# Mutating a minibinder against a Listeria cytoplasmic protein

The target is a cytoplasmic protein from Listeria, or possibly one domain of it.

Target sequence: MEALYQEIANQVNNVIPEDWSRLLLYSEMDQYRGATFFYYYPVEGKDPIYSLDIEDMEHIDMDEVQNGLSNLNGLLRDLWFLFIDNKQEPWKSLNLSLDSEGKFNIQYSYDDLEKDGYDYIERAKIWKYEKLGILANIKDVSDCKLIEKYKKDASKKK

The starting minibinder, 69 residues long: MTNKEKYKEILQLFMFHFGNSRNPYYSESESKDVAKMADLLKIYRDDPDEEQVKELEDFLKFMIKKYKR

Here is the predicted structure of the unmutated complex.
């Protein structure tokens, strides 16, 4: 397990094209589906950078970034199968944080991802709001409605 | 949303549903459709227009319906 954590950390670092201070990674997996993304905070910059936006940066080989993100998702898939191979209930989602000093934290969740009626894209937008404090696109009415609905649903659970 | 933003959501959703190359349950039909979708995503990566975004969206919806477990 620790070797796989090191491979994941190495792969994330390999994809990031600049010095960074910390990152937050999210992954969902089941038997048939799964995806992984992260946001990182550049040392020189104010806003976190979405992993799928790295390919749009100046002087970036888009194919190399896409392959690197595909390999990263493969490592998270290996971690998922490691639970199966060890006869453990596999996680359904995880949150991983890493800083430039090597402070590493991983939290697994076994909660049913569809229990609240949000689809994957909606969950990813909610994650961005919760973890980064960022509304997705302020000009996008549907994103604003999603976050308002989420806030309302969360307050009712109190 | 811009066409580029729509493209990114389609890519993200494609990776979620079909981005696991280690899935032992891929049929030959699913493998061919995954390869076609990946090719379209590569072709339309730079500055996609509205018709290209719609083609991607429609094909992904078709694949999700056909192969969703």
């Amino acid at each position: 397990m620790e070797a796989l954590y090191q491979e994941i950390a190495n792969q994330v670092n390999n994809v990031i094209p600049e010095d960074w201070s910390r990152l937050l990674l999210y992954s969902e997996m089941d038997q048939y589906r799964g995806a992984t993304f992260f946001y990182y905070y550049p040392v020189e910059g104010k806003d976190p950078i979405y992993s799928l936006d790295i390919e749009d940066m100046e002087h970036i080989d888009m194919d190399e970034v896409q392959n690197g993100l595909s390999n990263l998702n493969g490592l998270l898939r290996d971690l998922w199968f490691l639970f199966i191979d060890n006869k453990q209930e596999p996680w359904k989602s995880l949150n991983l944080s890493l800083d430039s000093e090597g402070k590493f934290n991983i939290q697994y969740s076994y909660d049913d991802l569809e229990k609240d009626g949000y689809d994957y894209i909606e969950r990813a937008k909610i994650w961005k709001y919760e973890k980064l404090g960022i509304l997705a696109n302020i000009k996008d009415v549907s994103d604003c409605k999603l976050i308002e609905k989420y806030k309302k649903d969360a307050s009712k659970k109190k | 949303m811009t066409n580029k933003e729509k493209y990114k959501e389609i890519l993200q959703l494609f990776m979620f549903h079909f981005g696991n190359s280690r899935n032992p349950y891929y049929s030959e039909s699913e493998s061919k459709d995954v390869a076609k979708m990946a090719d379209l995503l590569k072709i339309y990566r730079d500055d996609p227009d509205e018709e290209q975004v719609k083609e991607l969206e429609d094909f992904l919806k078709f694949m999700i319906k056909k192969y969703k477990r």

The site spans the target's strand residues Gly34 and Ala35, nonpolar side chains such as Leu52, Tyr120 and Ile121, the acidic cluster Asp53, Glu55 and Asp56, and the basic Arg33 and Lys125. The binder meets it mainly through its first helix.

All structures and outcomes here are computed, not measured. Each step mutates the binder, starting from the best design so far, and is judged against that design.

## Arg69→Pro

What does proline do in place of the binder's last residue, which only grazes target Tyr32?

Computed binding stays about level, and the mutation is dropped. Pro69 makes no lasting target contact, and there was probably little to lose.

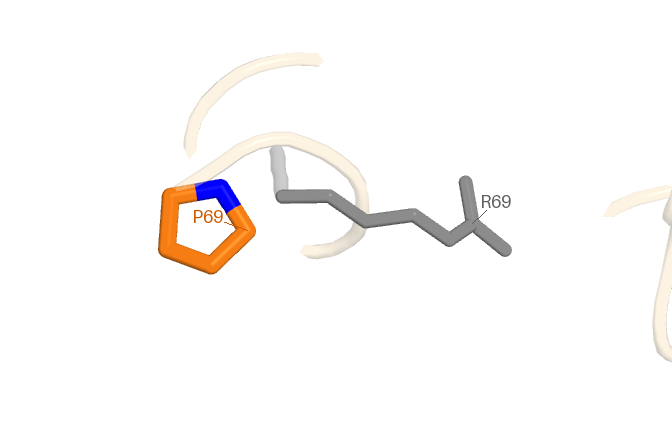
Arg69→Pro, with the old binder laid onto the new pose; old side chains are gray, new ones orange and target residues blue, though none is near enough to draw here. Throughout, dashed lines are the polar contacts of just the one model drawn; the description keeps to bonds found in a majority of the models.

## His17→Glu/Arg22→Gly/Tyr25→Asp

In the first helix, binder His17 rests against target Arg33. In the following loop, Arg22 contacts target Gly74 and Asp78, and Tyr25 contacts target Gln31 and Tyr32. What if all three change?

The modelled interface improves, making this the best design so far. Glu17 forms a salt bridge with target Arg33, while Gly22 and Asp25 hold no steady contact. The charge pair may explain the gain, though no mutation is tested alone. The old loop contacts appear dispensable.

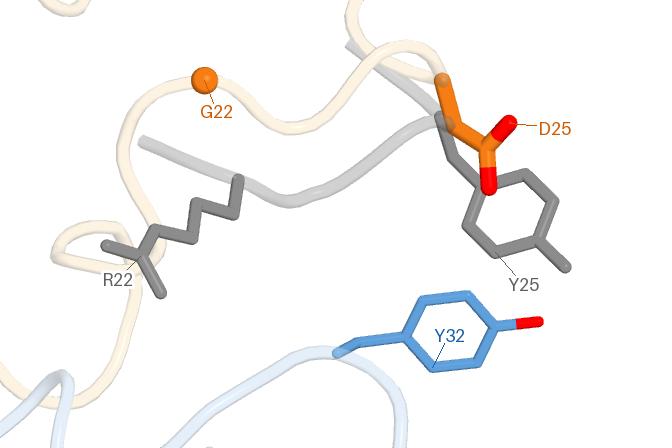
Arg22→Gly/Tyr25→Asp near target Tyr32, with the old binder laid onto the new pose.

## Lys4→His/Lys8→Arg/Gln12→Phe

Along the first helix, Lys4 pairs with target Asp56, and Lys8 with target Glu55, Asp56 and the Leu52 backbone. Binder Gln12 hydrogen-bonds to target Tyr50 amid Leu52, Tyr120 and Ile121. How does replacing them turn out?

Computed binding goes down sharply. His4 loses its partner, Arg8 pairs with target Asp53 instead, and Phe12 keeps the packing without the hydrogen bond. The lost polar contacts are a likely cause, but their shares cannot be separated.

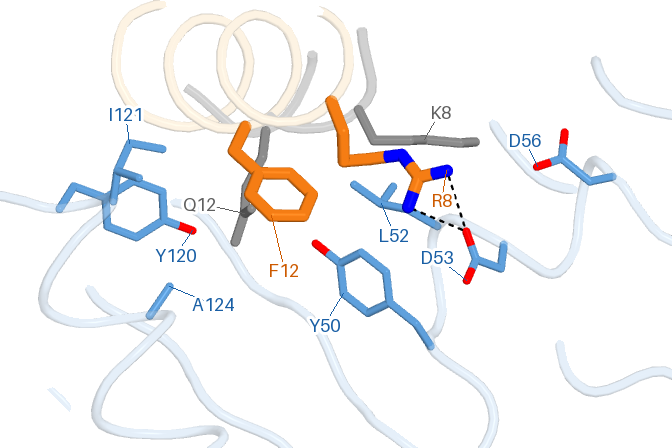
Lys8→Arg/Gln12→Phe with target Tyr50, Leu52, Asp53, Asp56, Tyr120 and Ile121.

## Lys8→Asn/Phe16→Trp/Asn20→Gln

Binder Lys8 reaches the acidic cluster, first-helix Phe16 lies against target Arg33, Gly34, Ala35 and Tyr120, and binder loop residue Asn20 touches target Arg77. What comes of mutating them together?

The variant is predicted to bind worse. Asn8 trades salt bridges for a hydrogen bond to target Asp53, Trp16 additionally reaches target Glu28 and Leu113, and Gln20 hydrogen-bonds to target Arg77. The added contacts may not repay the loss of a positive charge beside acidic residues.

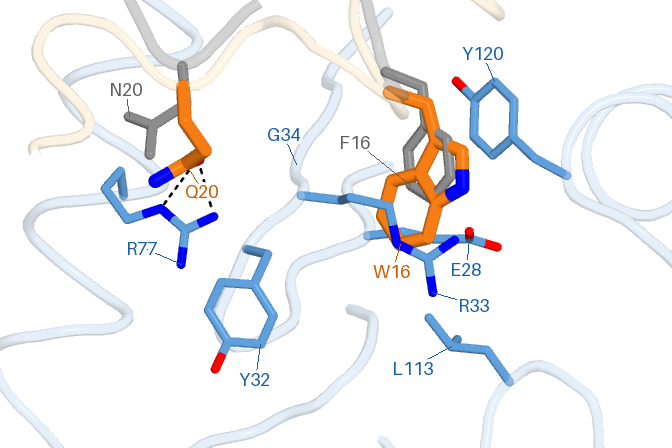
Phe16→Trp/Asn20→Gln with target Glu28, Tyr32, Arg33, Arg77, Leu113 and Tyr120.

## Phe16→Asn

What if a small amide replaces the ring lying between the target's strand and Tyr120?

This is predicted to weaken binding. Asn16 keeps the backbone hydrogen bond to target Gly34 and still touches Ala35 and Tyr120, but loses the packing against Arg33 and Gly34. The spot seems to prefer a larger, less polar side chain.

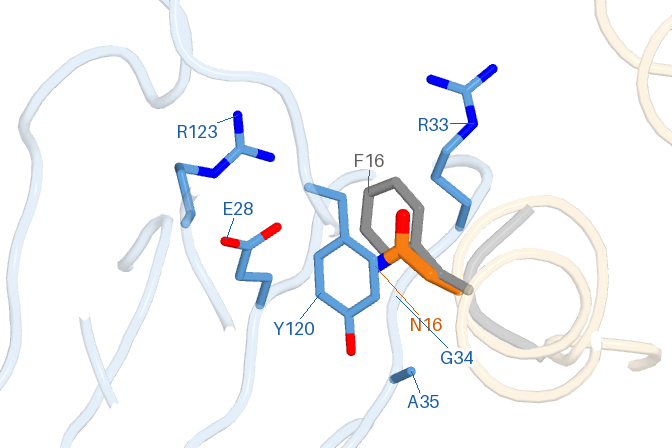
Phe16→Asn with target Arg33, Gly34, Ala35 and Tyr120.

## Lys8→Arg/Phe16→Gln/Arg45→Phe

Binder loop residue Arg45 pairs with target Asp56 and leans on Met62. What happens when it changes along with the binder's Lys8, at the acidic cluster, and Phe16, at the strand?

The modelled interface deteriorates severely. The binder cannot be placed reliably, so its new contacts are unknown. Removing a salt bridge while making position 16 polar is a plausible cause.

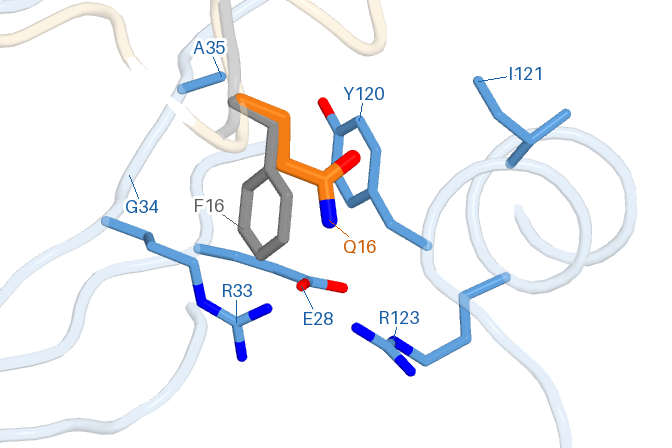
Phe16→Gln with target Arg33, Gly34, Ala35 and Tyr120, the variant laid onto the earlier design's pose.

## Phe16→Trp

How does tryptophan alone fare in place of Phe16, against the target's strand and Tyr120?

Computed binding is about the same, so phenylalanine stays. Trp16 adds contacts with target Glu28 and Leu113 but lacks the backbone hydrogen bond to Gly34. The larger ring apparently fits, suggesting that the earlier setback with tryptophan involved Lys8→Asn or Asn20→Gln.

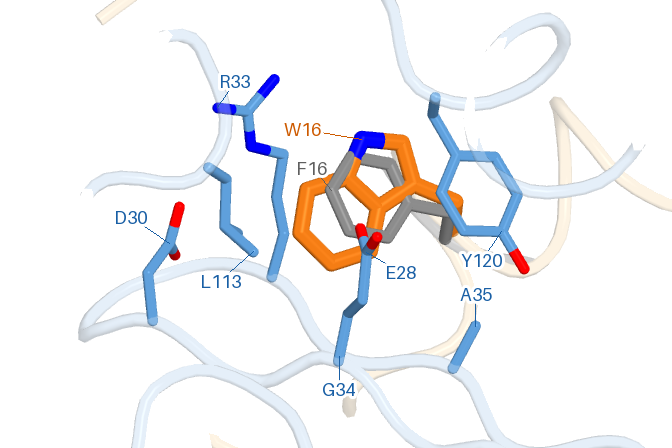
Phe16→Trp with target Glu28, Arg33, Gly34, Ala35, Leu113 and Tyr120.

## Met15→Leu

Binder Met15, in the first helix, sits against target Leu52. What does leucine do there?

It is predicted to stabilize the complex and joins the best design so far. Leu15 touches the same target residue, so the contacts do not explain the gain. Leucine is less flexible than methionine and may cost less to fix in place.

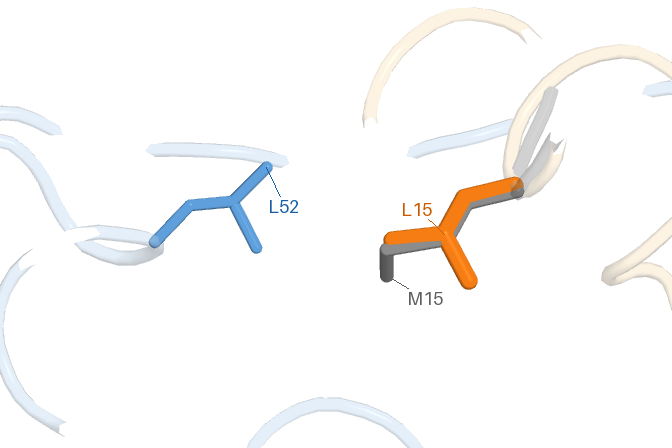
Met15→Leu beside target Leu52.

## Leu11→Gln

One helical turn away, binder Leu11 also touches target Leu52. What if it becomes polar?

The modelled interface fares much as before, and leucine is retained. Gln11 keeps that contact and adds a hydrogen bond to target Glu55, perhaps offsetting its reduced hydrophobicity.

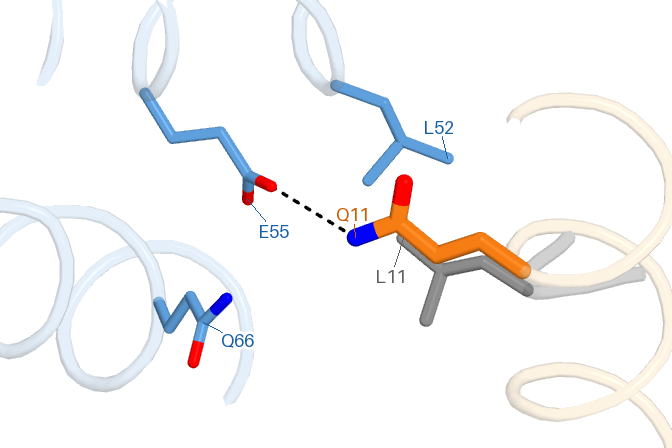
Leu11→Gln with target Leu52, Glu55 and Gln66.

## Asp49→Thr

Does threonine make a difference at binder Asp49, a loop residue without a stable target contact?

Computed binding hardly moves, and the mutation is set aside. Thr49 finds no partner either, probably because it lies outside the interface.

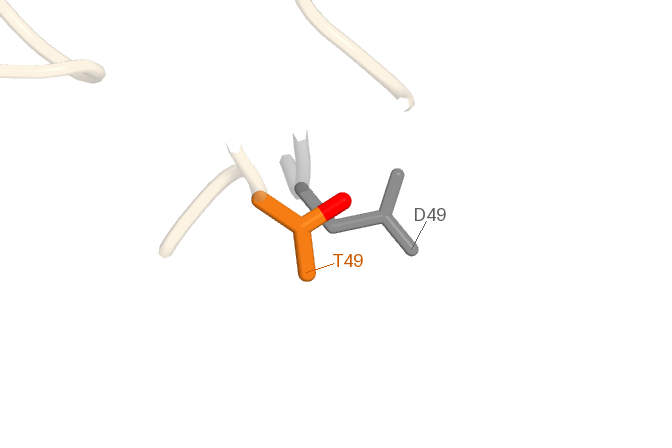
Asp49→Thr, with no target residue near enough to draw.

## Lys4→His/Leu13→Tyr/Arg69→Leu

Binder Lys4 pairs with target Asp56, first-helix Leu13 meets target Ile121, and the binder's Arg69 now rests on target Tyr32. What follows from replacing all three?

The design is predicted to bind far worse. His4 makes a hydrogen bond in place of the salt bridge, Tyr13 still meets target Ile121, and Leu69 disengages. Lys4→His now figures in two large losses, hinting that its charge matters, though tyrosine's bulk could also contribute.

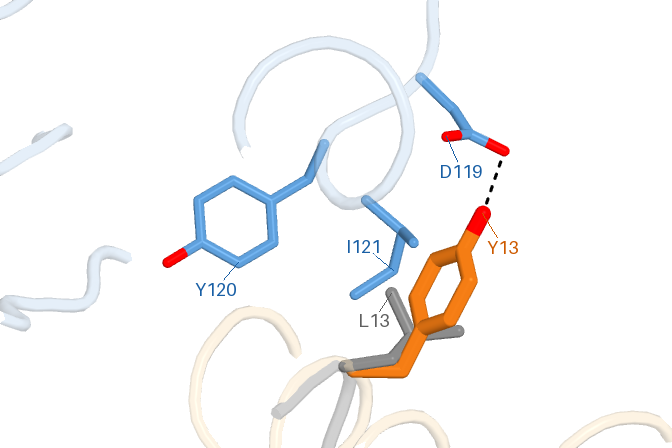
Leu13→Tyr with target Asp119, Tyr120 and Ile121.

## Gln12→Arg/Glu17→Gln/Arg69→Gln

The binder's Gln12, Glu17 and Arg69 engage the target's Tyr50, Arg33 and Tyr32, respectively. What does rearranging their charges do?

Computed binding goes down steeply. Arg12 still hydrogen-bonds to target Tyr50 but leaves Tyr120, Gln17 replaces the salt bridge to target Arg33 with a hydrogen bond, and Gln69 loses contact. The missing charge pair may matter, as may putting arginine among nonpolar residues.

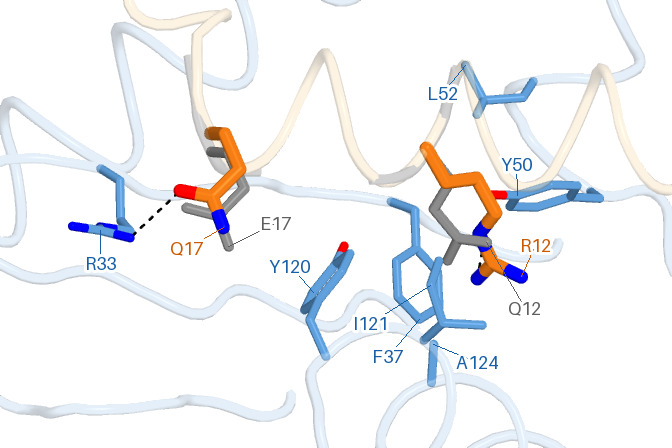
Gln12→Arg/Glu17→Gln with target Arg33, Tyr50, Leu52, Tyr120 and Ile121.

## Glu9→Asp/Gln12→Leu/Phe16→Leu

On the binder's first helix, Glu9 pairs with target Lys125, while Gln12 and Phe16 both touch target Tyr120. How do a shorter acid and two leucines compare?

Predicted binding is essentially unchanged, and none is carried forward. Asp9 keeps the salt bridge, Leu12 loses the bond to target Tyr50 but reaches Phe37, and Leu16 still contacts target Gly34, Ala35 and Tyr120. Aliphatic packing seems an adequate substitute, although gains and losses could be cancelling.

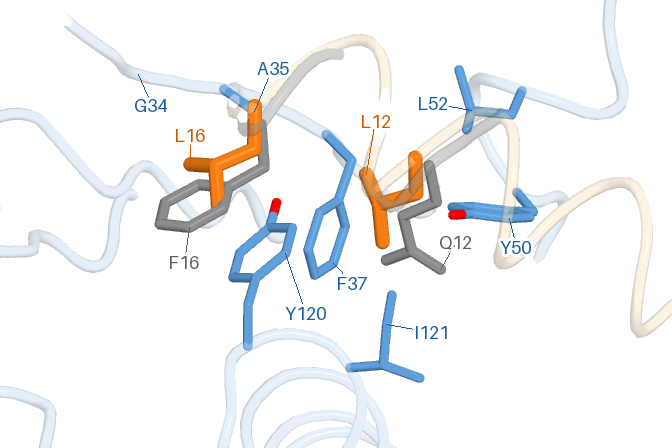
Gln12→Leu/Phe16→Leu with target Gly34, Ala35, Phe37, Tyr50, Leu52 and Tyr120.

## Phe16→Tyr

What about adding a hydroxyl to the ring that lies along the target's strand?

The modelled interface holds about even, so Phe16 remains. Tyr16 preserves the contacts and adds a hydrogen bond to target Arg123, which may only repay the cost of taking the hydroxyl out of water.

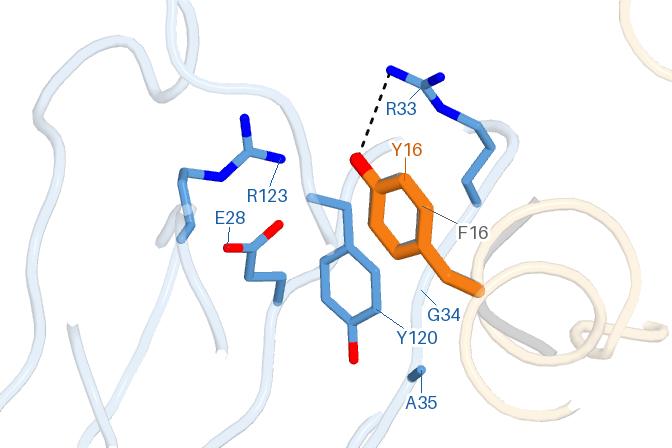
Phe16→Tyr with target Arg33, Gly34, Ala35, Tyr120 and Arg123.

## Met1→Lys

The binder's first residue just brushes target Asp140. What does a positive charge bring?

There is little change in computed binding, and methionine stays. Lys1 forms salt bridges with target Asp140 and Asp143 but also approaches target Lys125. That repulsion, or the mobility of a chain end, may blunt any benefit.

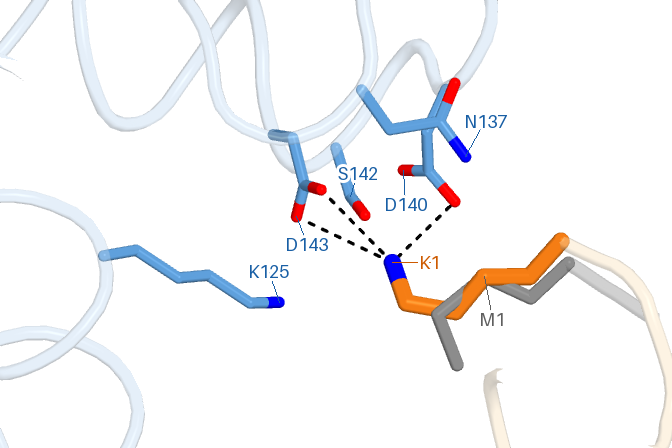
Met1→Lys with target Lys125, Asp140 and Asp143.

## Glu9→Ile/Leu15→Phe/Gly19→Ala

In the binder's first helix, Glu9 pairs with target Lys125 near Asp143, Leu15 meets target Leu52, and Gly19 skims target Asn73. What is the effect of these three nonpolar replacements?

They are predicted to destabilize the complex greatly. Ile9 touches target Ile121 without the salt bridge, Phe15 leaves target Leu52 for Ala35 and Asn73, and Ala19 has no steady partner. Binder Leu11 also loses target Leu52, and binder Phe16 loses its backbone hydrogen bond. The helix may have shifted, but no single mutation can be blamed.

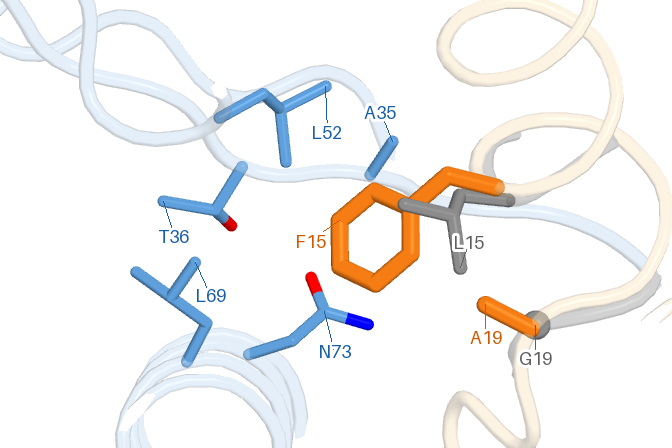
Leu15→Phe/Gly19→Ala with target Ala35, Leu52 and Asn73.

## Which design comes out best?

It carries His17→Glu/Arg22→Gly/Tyr25→Asp and Met15→Leu, and is predicted to bind far better than the starting design, with a confidently modelled interface.

Final sequence: MTNKEKYKEILQLFLFEFGNSGNPDYSESESKDVAKMADLLKIYRDDPDEEQVKELEDFLKFMIKKYKR

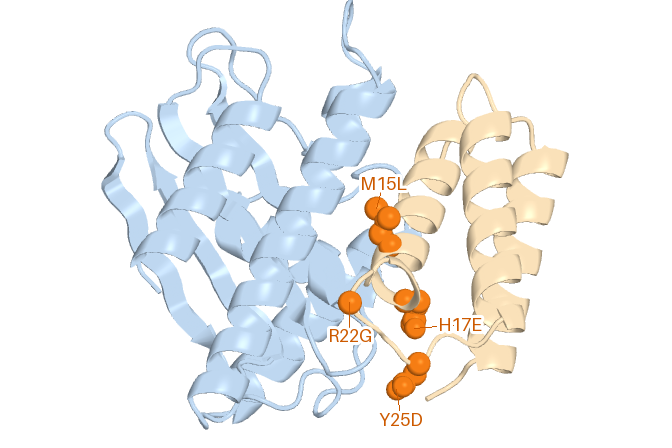
The final complex, with the target pale blue, the binder pale orange and side chains that differ from the start as orange spheres.

## What does this target want from a binder?

The predictions favor a helix with nonpolar contacts flanked by matching charges. Binder Leu11 and Leu15 cover target Leu52, and binder Leu13 meets target Ile121. Position 15 prefers leucine to methionine, while position 11 tolerates glutamine. Position 16 suits a sizeable hydrophobic side chain: phenylalanine, tyrosine, tryptophan or, in one combination, leucine. Position 12 accepts glutamine or, in that same combination, leucine.

The favored charges are lysines at binder positions 4 and 8 and arginine at 45, facing the target's acidic cluster, plus acids at 9 and 17, facing target Lys125 and Arg33. The evidence for these comes only from combined mutations.

The predictions argue against giving up those salt bridges or placing a polar amide at position 16. Less certainly, they disfavor bulkier residues at positions 12, 13 and 15. Extra polar contacts from positions 1, 11 and 16 bring no clear computed gain.